# Nanobody edits against a carboxypeptidase regulatory-like domain

The target is a carboxypeptidase regulatory-like domain-containing protein from Actinomycetes.

Target sequence: MDEQMRGRVVDGAGRGVADATVMVLRAPGPVPDIAAVSDADGRFVFDSLPAGTYRLRAVGPDGRQGEADVTVPGSGEYQEGVIIRLSGPSAHY

Starting nanobody (numbered sequentially, not by an antibody scheme): EVQLVESGGGQVETGGSLRLSCQASGSTFSDYYMAWFRQRPGKEREFVATITPRRQLATYGSSVKGRFTISRDNAKSTVYLQMNSLKPEDTAVYYCYAAKEDDDSWGQGTQVTVSS

Predicted complex (target, then binder):
């Protein structure tokens, strides 16, 4: 059974950030070439992911970024969502 | 440390089409997520489309779904945005974006103007 990975993209005050792009930059096996876009509350979902550790990056509409590592359990109950906090704008142009 | 250069912007009438290109250099293109963002006059930059590195699976913002198509040619280190059925509200500077684990980059942008 595939498991959903749910999460939220938030700003420095913990408020949800809409229209953030969430990318999977590292995966335990073949990269699951997918991306998600956060909703009005900052929520996103990946519908089906194999078990293992993933590195996610979120980029907000104004270029602010954040990363998080998350583990999708292989045989355990899926944990509640991952939080990706956007902190400060990108310093590079 | 990838460098990105957009091209293909210009003026077009409502209902028209344009194809944007973004040429990458300085790094291994096939490892990057590629995306297009846009900034409409007086608005914040907003998501348009993204495409995954190898399987090339695309995701679109709701305002462009069905009208825009993102694609990539990894052999040419290029990502494209085919924009059809253009509307005046698509007028914006379009930015190419590339990301992988410890590297990301923005292009300088290309102007698209849709006249009524």
């Amino acid at each position: 059974m595939d498991e959903q990975m749910r999460g939220r993209v938030v700003d420095g005050a913990g408020r949800g950030v809409a229209d953030a792009t969430v990318m999977v930059l590292r995966a335990p096996g073949p990269v699951p070439d997918i991306a998600a876009v956060s909703d009005a509350d900052g929520r996103f979902v990946f519908d089906s992911l194999p078990a293992g550790t993933y590195r996610l990056r979120a980029v907000g509409p104004d270029g602010r970024q954040g990363e998080a590592d998350v583990t999708v359990p292989g045989s355990g109950e899926y944990q509640e969502g991952v939080i990706i906090r956007l902190s400060g704008p990108s310093a590079h142009y | 440390e990838v460098q990105l250069v957009e091209s293909g912007g210009g003026q077009v009438e409502t209902g028209g089409s344009l194809r944007l290109s973004c040429q990458a250099s300085g790094s291994t293109f096939s490892d990057y997520y590629m995306a297009w963002f846009r900034q409409r006059p007086g608005k914040e930059r907003e998501f348009v489309a993204t495409i995954t590195p190898r399987r090339q699976l695309a995701t679109y913002g709701s305002s462009v779904k069905g009208r825009f198509t993102i694609s990539r040619d990894n052999a040419k280190s290029t990502v494209y945005l085919q924009m059809n059925s253009l509307k005046p509200e698509d007028t914006a500077v379009y930015y190419c974006y590339a990301a992988k684990e410890d590297d990301d980059s923005w292009g300088q942008g290309t102007q698209v103007t849709v006249s009524s």

All structures and outcomes here are computed predictions, untested by experiment.

## Design 1

Problem: Does T52I/P53T/D103W improve predicted binding over the starting nanobody?

Solution: No, it makes predicted binding worse. The edits remove a hydroxyl and a rigid proline from CDR2 and replace a CDR3 charge with a bulky aromatic. Neither nanobody docks convincingly, so contacts offer no explanation. The start remains the template, meaning the best design so far.

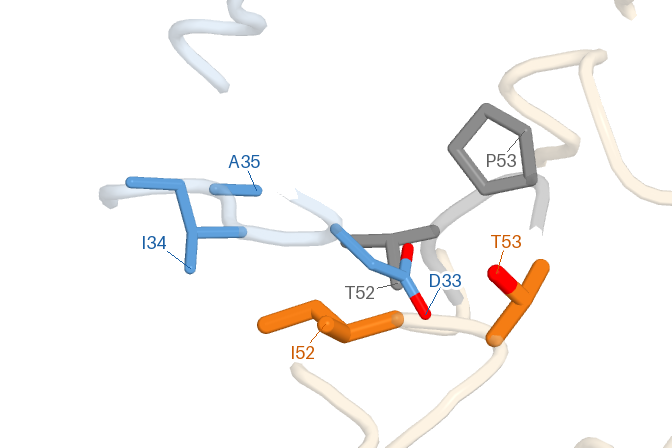
T52I/P53T with target D33, I34 and A35, showing old side chains in gray, new ones in orange and target residues in blue. In every panel, a dashed line is a polar contact in that particular model; the discussion ignores those that don't recur across predictions.

## Design 2

Problem: Tell me if Y33V compromises predicted binding.

Solution: Yes, predicted binding is compromised. This CDR1 edit trades a ring and hydroxyl for a short, branched side chain. Either loss could matter, but the placement is uncertain before and after.

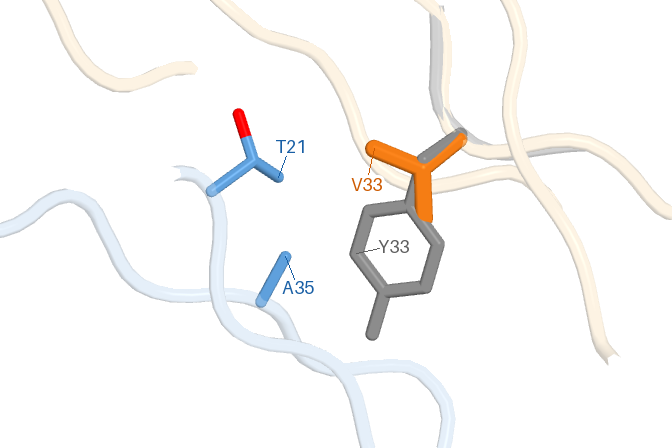
Y33V with target T21 and A35, the old binder overlaid on the new pose.

## Design 3

Problem: Is the Y33R/T52V/Y97S variant predicted to bind worse than the template?

Solution: Yes, it is worse in the model. CDR1 and CDR3 each lose an aromatic ring, and CDR2 loses a hydroxyl. No dependable binding mode emerges to separate their effects.

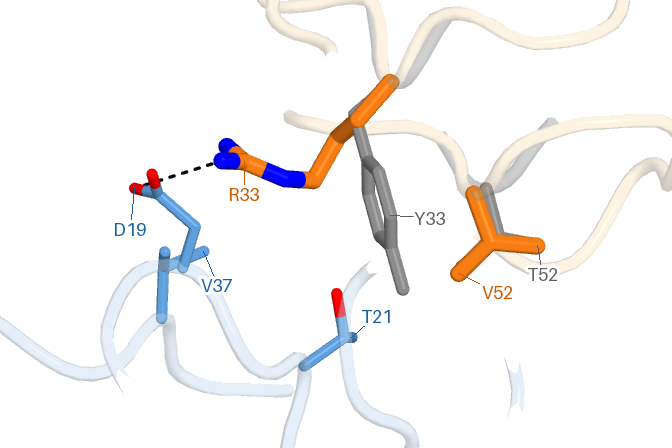
Y33R/T52V with target D19, T21 and V37, the old binder overlaid on the new pose.

## Design 4

Problem: Does Y33D/T52A/D104L improve predicted binding?

Solution: No, it weakens predicted binding. CDR1 gains a negative charge, CDR3 loses one, and a CDR2 side chain shrinks. The docking remains too uncertain to suggest a cause.

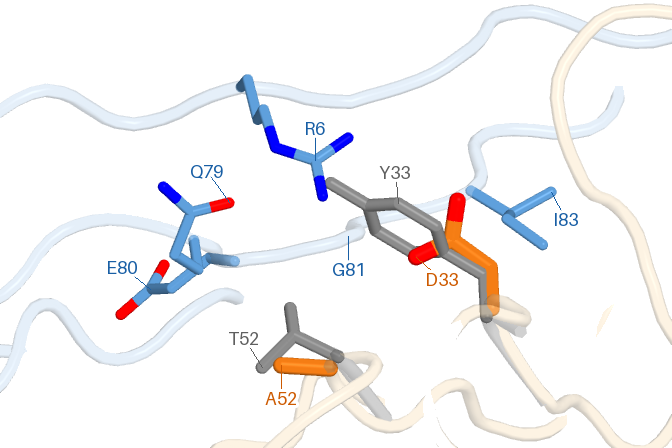
Y33D/T52A with target R6, Q79, E80, G81 and I83, the old binder overlaid on the new pose.

## Design 5

Problem: Tell me if Y33M/E101R compromises predicted binding.

Solution: Yes, binding is expected to suffer. Methionine keeps CDR1 hydrophobic without tyrosine's ring or hydroxyl, while arginine reverses a CDR3 charge. Either could be responsible, and no reliable contacts distinguish them.

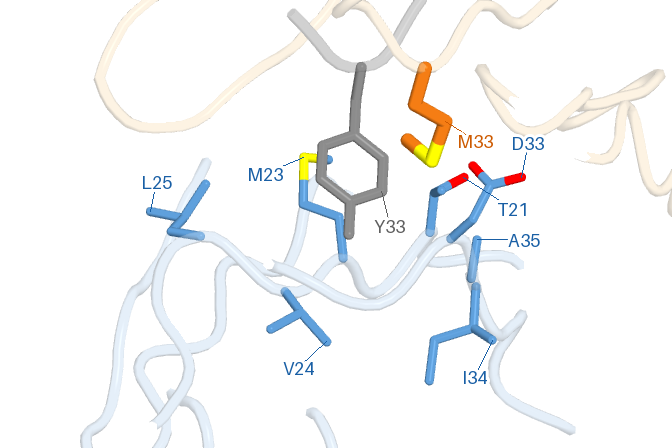
Y33M with target T21, M23, V24, L25, D33, I34 and A35.

## Design 6

Problem: Is the D104N variant predicted to bind worse than the template?

Solution: No, it is about equivalent in the model, and the template stays. Asparagine preserves the size of this CDR3 residue while removing its charge. With neither version reliably docked, the tie says little about that charge in a formed interface.

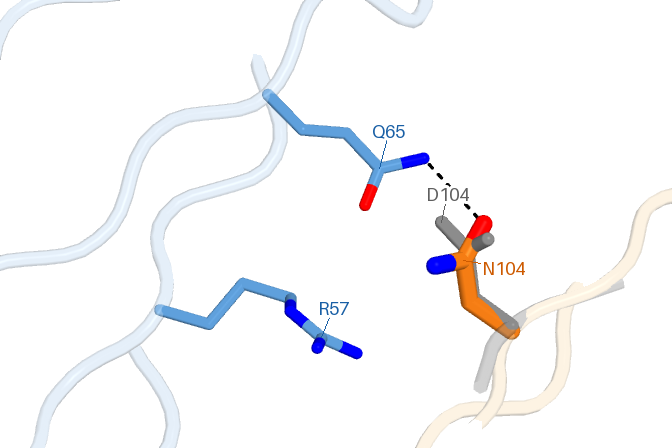
D104N with target R57 and Q65.

## Design 7

Problem: Does E101W/D104L improve predicted binding?

Solution: No, predicted binding gets worse. Two CDR3 acids become hydrophobic residues. Such side chains generally need a matching surface to bury against, and the model settles on none.

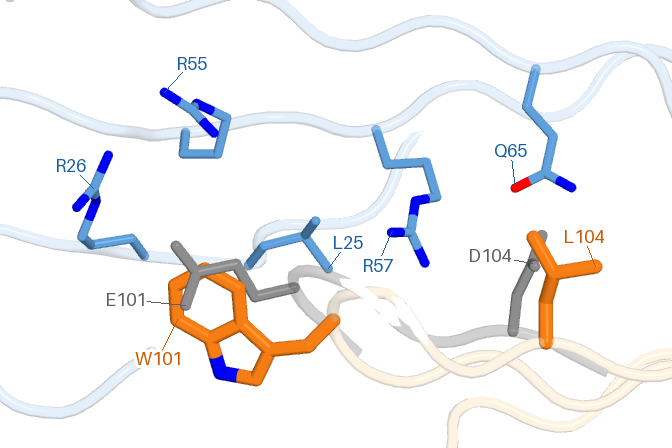
E101W/D104L with target L25, R26, R55, R57 and Q65.

## Design 8

Problem: Tell me if T50Y/T52Y/T59I compromises predicted binding.

Solution: Yes, modelled binding is compromised. Three small CDR2 threonines become larger, more hydrophobic residues. Crowding is possible, but there is no trustworthy interface in which to check it.

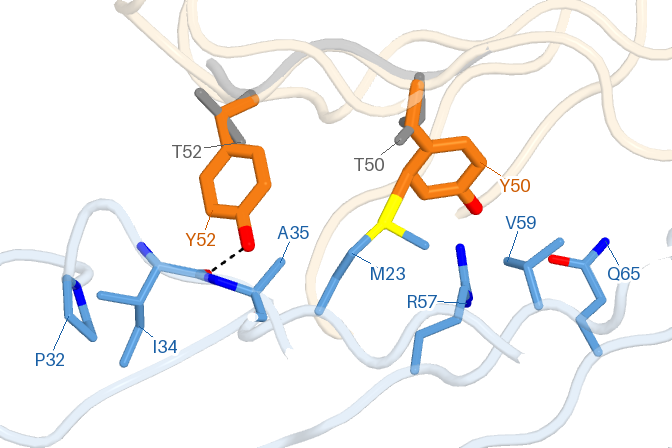
T50Y/T52Y with target M23, P32, I34, A35, R57, V59 and Q65, the old binder overlaid on the new pose.

## Design 9

Problem: Is the Y33A/D102W/D104Y variant predicted to bind worse than the template?

Solution: Yes, it is predicted to be worse. CDR1 loses a ring while CDR3 exchanges two acids for aromatics. The binding site stays unresolved, leaving the decline unexplained.

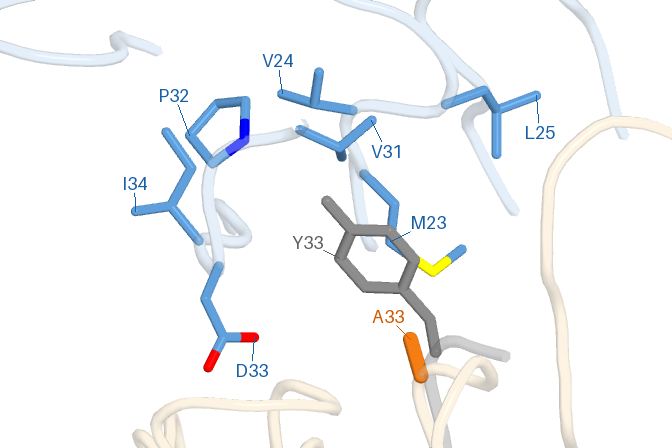
Y33A with target M23, V24, L25, V31, P32, D33 and I34.

## Design 10

Problem: Does Y33G improve predicted binding?

Solution: No, it lowers predicted binding. Glycine removes the side chain and can loosen CDR1. Docking is still uncertain, but together with Y33V this suggests that the tyrosine supplies something smaller residues cannot.

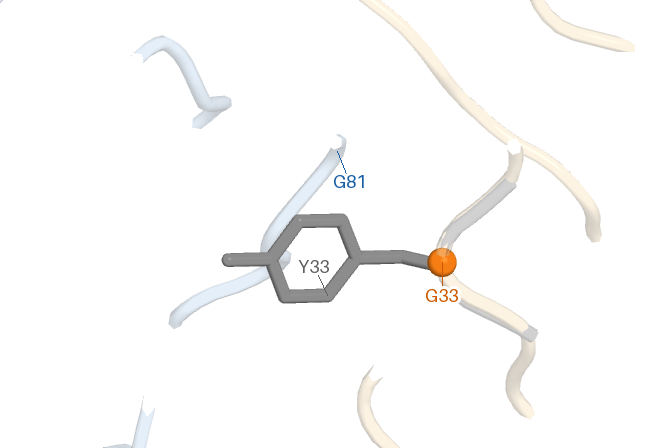
Y33G with target G81, the old binder overlaid on the new pose.

## Design 11

Problem: Tell me if Y33N/P53A/L57R compromises predicted binding.

Solution: Yes, predicted binding declines. Asparagine offers CDR1 hydrogen bonding without a ring, while CDR2 gains flexibility and positive charge. No firm contacts show which change matters.

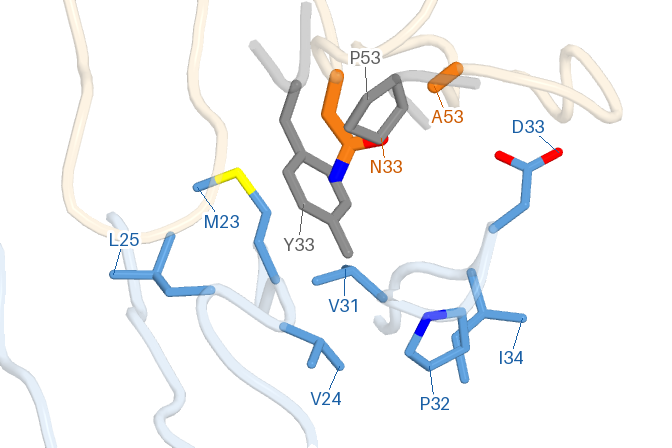
Y33N/P53A with target M23, V24, L25, V31, P32, D33 and I34.

## Design 12

Problem: Is the Y33N/R54G/R55T variant predicted to bind worse than the template?

Solution: Yes, it is worse in the prediction. Two CDR2 arginines go along with the CDR1 tyrosine, and the placement is again unreliable. Losing the tyrosine fits the earlier declines, though it is not isolated here.

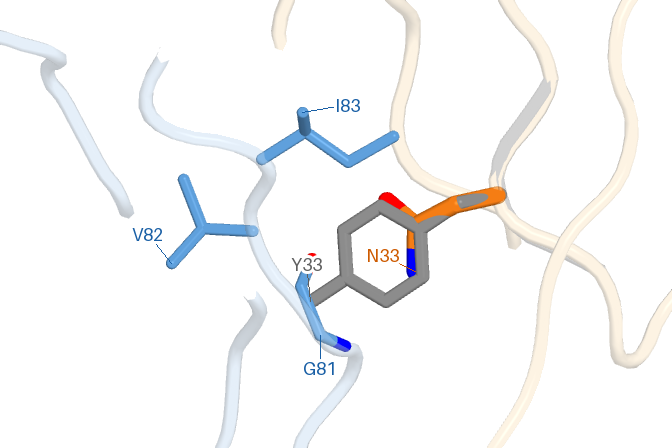
Y33N with target G81, V82 and I83, the old binder overlaid on the new pose.

## Design 13

Problem: Does K100N/E101D improve predicted binding?

Solution: Yes, predicted binding improves, and this becomes the template. A definite interface now appears. In CDR3, the backbone of binder N100 hydrogen-bonds to target R57, while binder D101 rests against target L25 and R26 and forms a salt bridge with R26.

Removing a positive lysine plausibly suits this arginine-rich patch, and the shorter acid may fit it better. Neither edit is tested alone, so they share the credit.

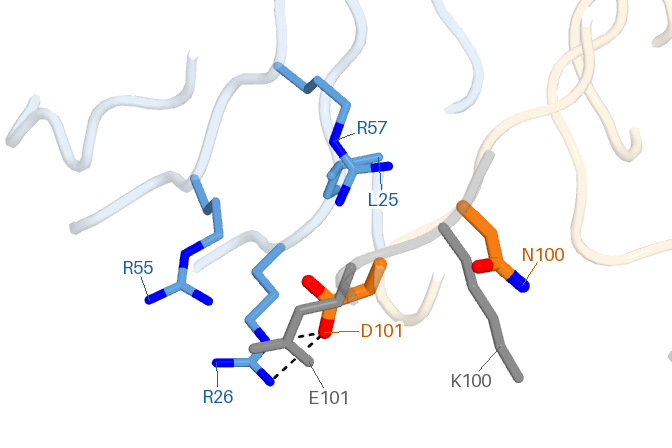
K100N/E101D with target L25, R26, R55 and R57.

## Design 14

Problem: Tell me if Y33F/P53V/D103E compromises predicted binding.

Solution: Yes, predicted binding is severely compromised, and the defined interface disappears. In the template, binder Y33 lies against target M23, I34 and A35 and hydrogen-bonds to the backbone of target V24 and I34. Binder P53 only grazes target D33, and the backbone of binder D103 bonds to target R57.

Phenylalanine lacks the hydroxyl for Y33's bonds, a plausible cause that fits every earlier replacement there. The other edits could also contribute by reshaping their loops.

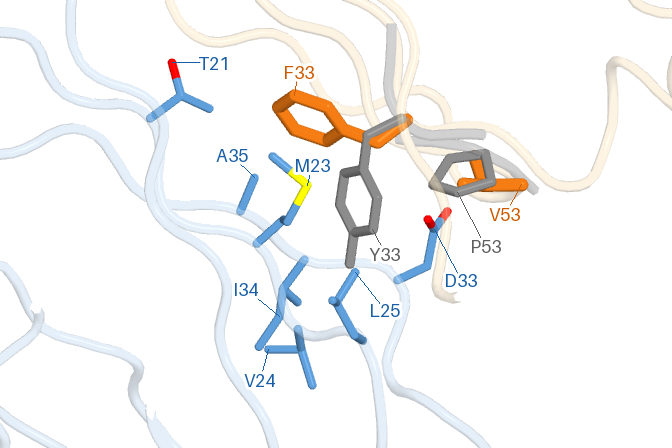
Y33F/P53V with target T21, M23, V24, L25, D33, I34 and A35.

## Design 15

Problem: Is the T52V/R54E/D103E variant predicted to bind worse than the template?

Solution: Yes, it is far worse in the model and no longer docks reliably. In the template, binder T52 contacts target D33 and I34 and hydrogen-bonds to D33. The backbone of binder R54 also bonds to that aspartate, and the backbone of binder D103 to target R57.

Valine removes threonine's hydroxyl, and E54 would put a negative charge near target D33, both plausibly harmful. However, D103E is shared with Design 14 and could underlie both declines.

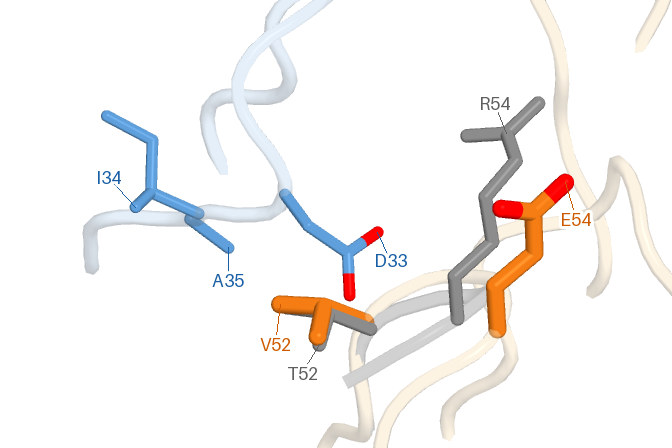
T52V/R54E with target D33, I34 and A35, the variant overlaid on the earlier design's pose.

## Design 16

Problem: Does T59V improve predicted binding?

Solution: Yes, predicted binding improves greatly, making this the template. In CDR2, binder T59 contacts target V37, whereas V59 spans target A35, A36 and V37. Swapping a hydroxyl for a methyl probably suits this nonpolar stretch. Design 8's T59I came with two new tyrosines, so it does not test that idea.

Other contacts adjust. Binder F37 moves from target P61 to target V59, and binder F47 picks up target T21. Binder Y33 loses target A35, and binder R45 loses target P61. The gain comes despite binder E44 approaching the like-charged target D62.

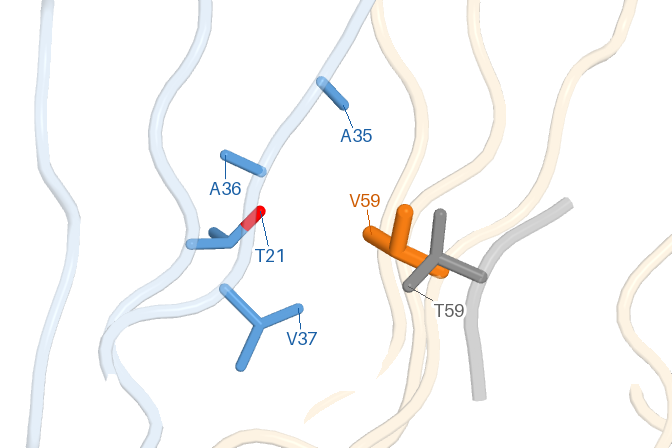
T59V with target T21, A35, A36 and V37.

## Design 17

Problem: Tell me if Q56G/A58P/A99P compromises predicted binding.

Solution: It doesn't; it strengthens predicted binding and becomes the template. In CDR3, binder A99 only brushes target M23 and R57, whereas P99 sits against target M23 and L25. In CDR2, binder G56 skims target D33 as Q56 did, and position 58 has no consistent contact either way.

The pose shifts. Binder Y33 gains target L25, binder F37 gains target G63, and binder F47 trades target D19 and T21 for target V59. Binder E44 also leaves target D62. Proline's nonpolar ring and a reshaped CDR2 may both help, but no edit is isolated.

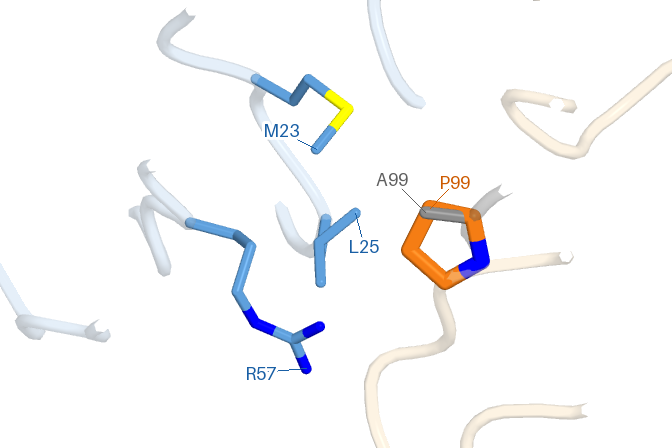
A99P with target M23, L25 and R57.

## Design 18

Problem: Is the G56A variant predicted to bind worse than the template?

Solution: Yes, it is predicted to be worse, so G56 stays. Both residues make only glancing contact with target D33, and the backbone of binder R54 even gains a hydrogen bond to it. The contacts do not explain the decline. Glycine may allow a CDR2 turn that residues with side chains adopt less easily.

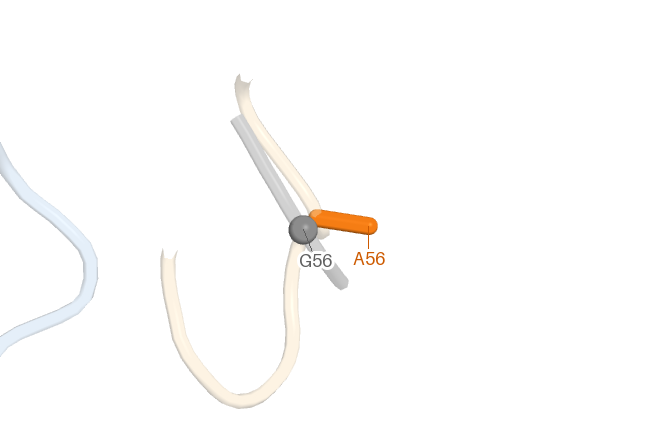
G56A, with no target residue close enough to be drawn.

## Design 19

Problem: Does D104E improve predicted binding?

Solution: No, it makes predicted binding worse, so D104 stays. Either acid at this CDR3 position forms a salt bridge with target R57, so the contacts give no clear reason. The longer glutamate may pay more in lost flexibility to make the same bond.

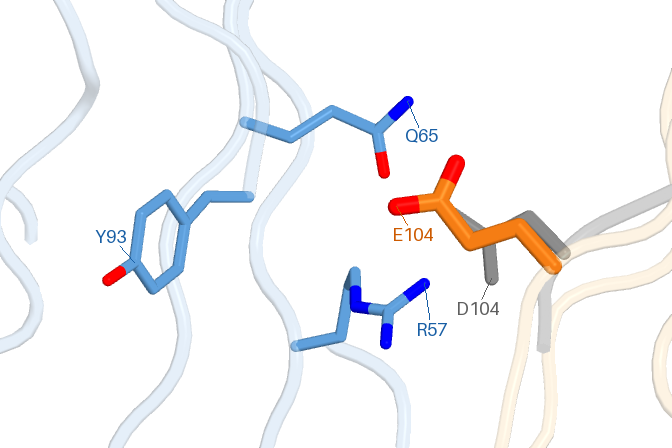
D104E with target R57, Q65 and Y93.

## What the predictions favor

Design 17 is the best overall. It carries Q56G/A58P/T59V/A99P/K100N/E101D and is predicted to bind far better than the start, with a confidently modelled interface.

Final sequence: EVQLVESGGGQVETGGSLRLSCQASGSTFSDYYMAWFRQRPGKEREFVATITPRRGLPVYGSSVKGRFTISRDNAKSTVYLQMNSLKPEDTAVYYCYAPNDDDDSWGQGTQVTVSS

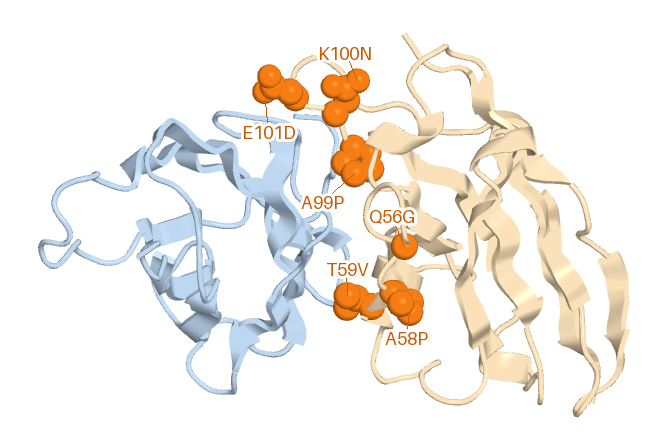
The final complex, with the target pale blue, the binder pale orange and side chains that differ from the start as orange spheres.

The predictions favor nonpolar cover over the target's strands. Binder Y33 and P99 share target M23 and L25, and Y33 also hydrogen-bonds to the backbone of target V24 and I34, which suggests a need for both ring and hydroxyl. Binder V59, the clearest single-edit gain, covers target T21 and V37. In the framework, binder F37 contacts target V59 and G63, while binder F47 contacts target V59 and P61 and makes a backbone hydrogen bond with the proline.

At the target's arginines, the model favors short acids and polar partners. Binder D101 forms salt bridges with target R26 and R55, and binder D104 with target R57. That arginine also hydrogen-bonds to the backbone of binder N100 and to binder Y97, which reaches target Q65 as well.

Around target D33, the favored CDR2 keeps a small polar T52, two arginines and a flexible G56. Binder R55 forms a salt bridge with that aspartate, and binder R54 bonds to the backbone of target V31.

The predictions argue against replacing binder Y33, adding a side chain at G56 or lengthening D104. On weaker evidence from combined edits, they also discourage replacing T52, making R54 acidic, lengthening D103 or swapping the CDR3 acids for large hydrophobic residues.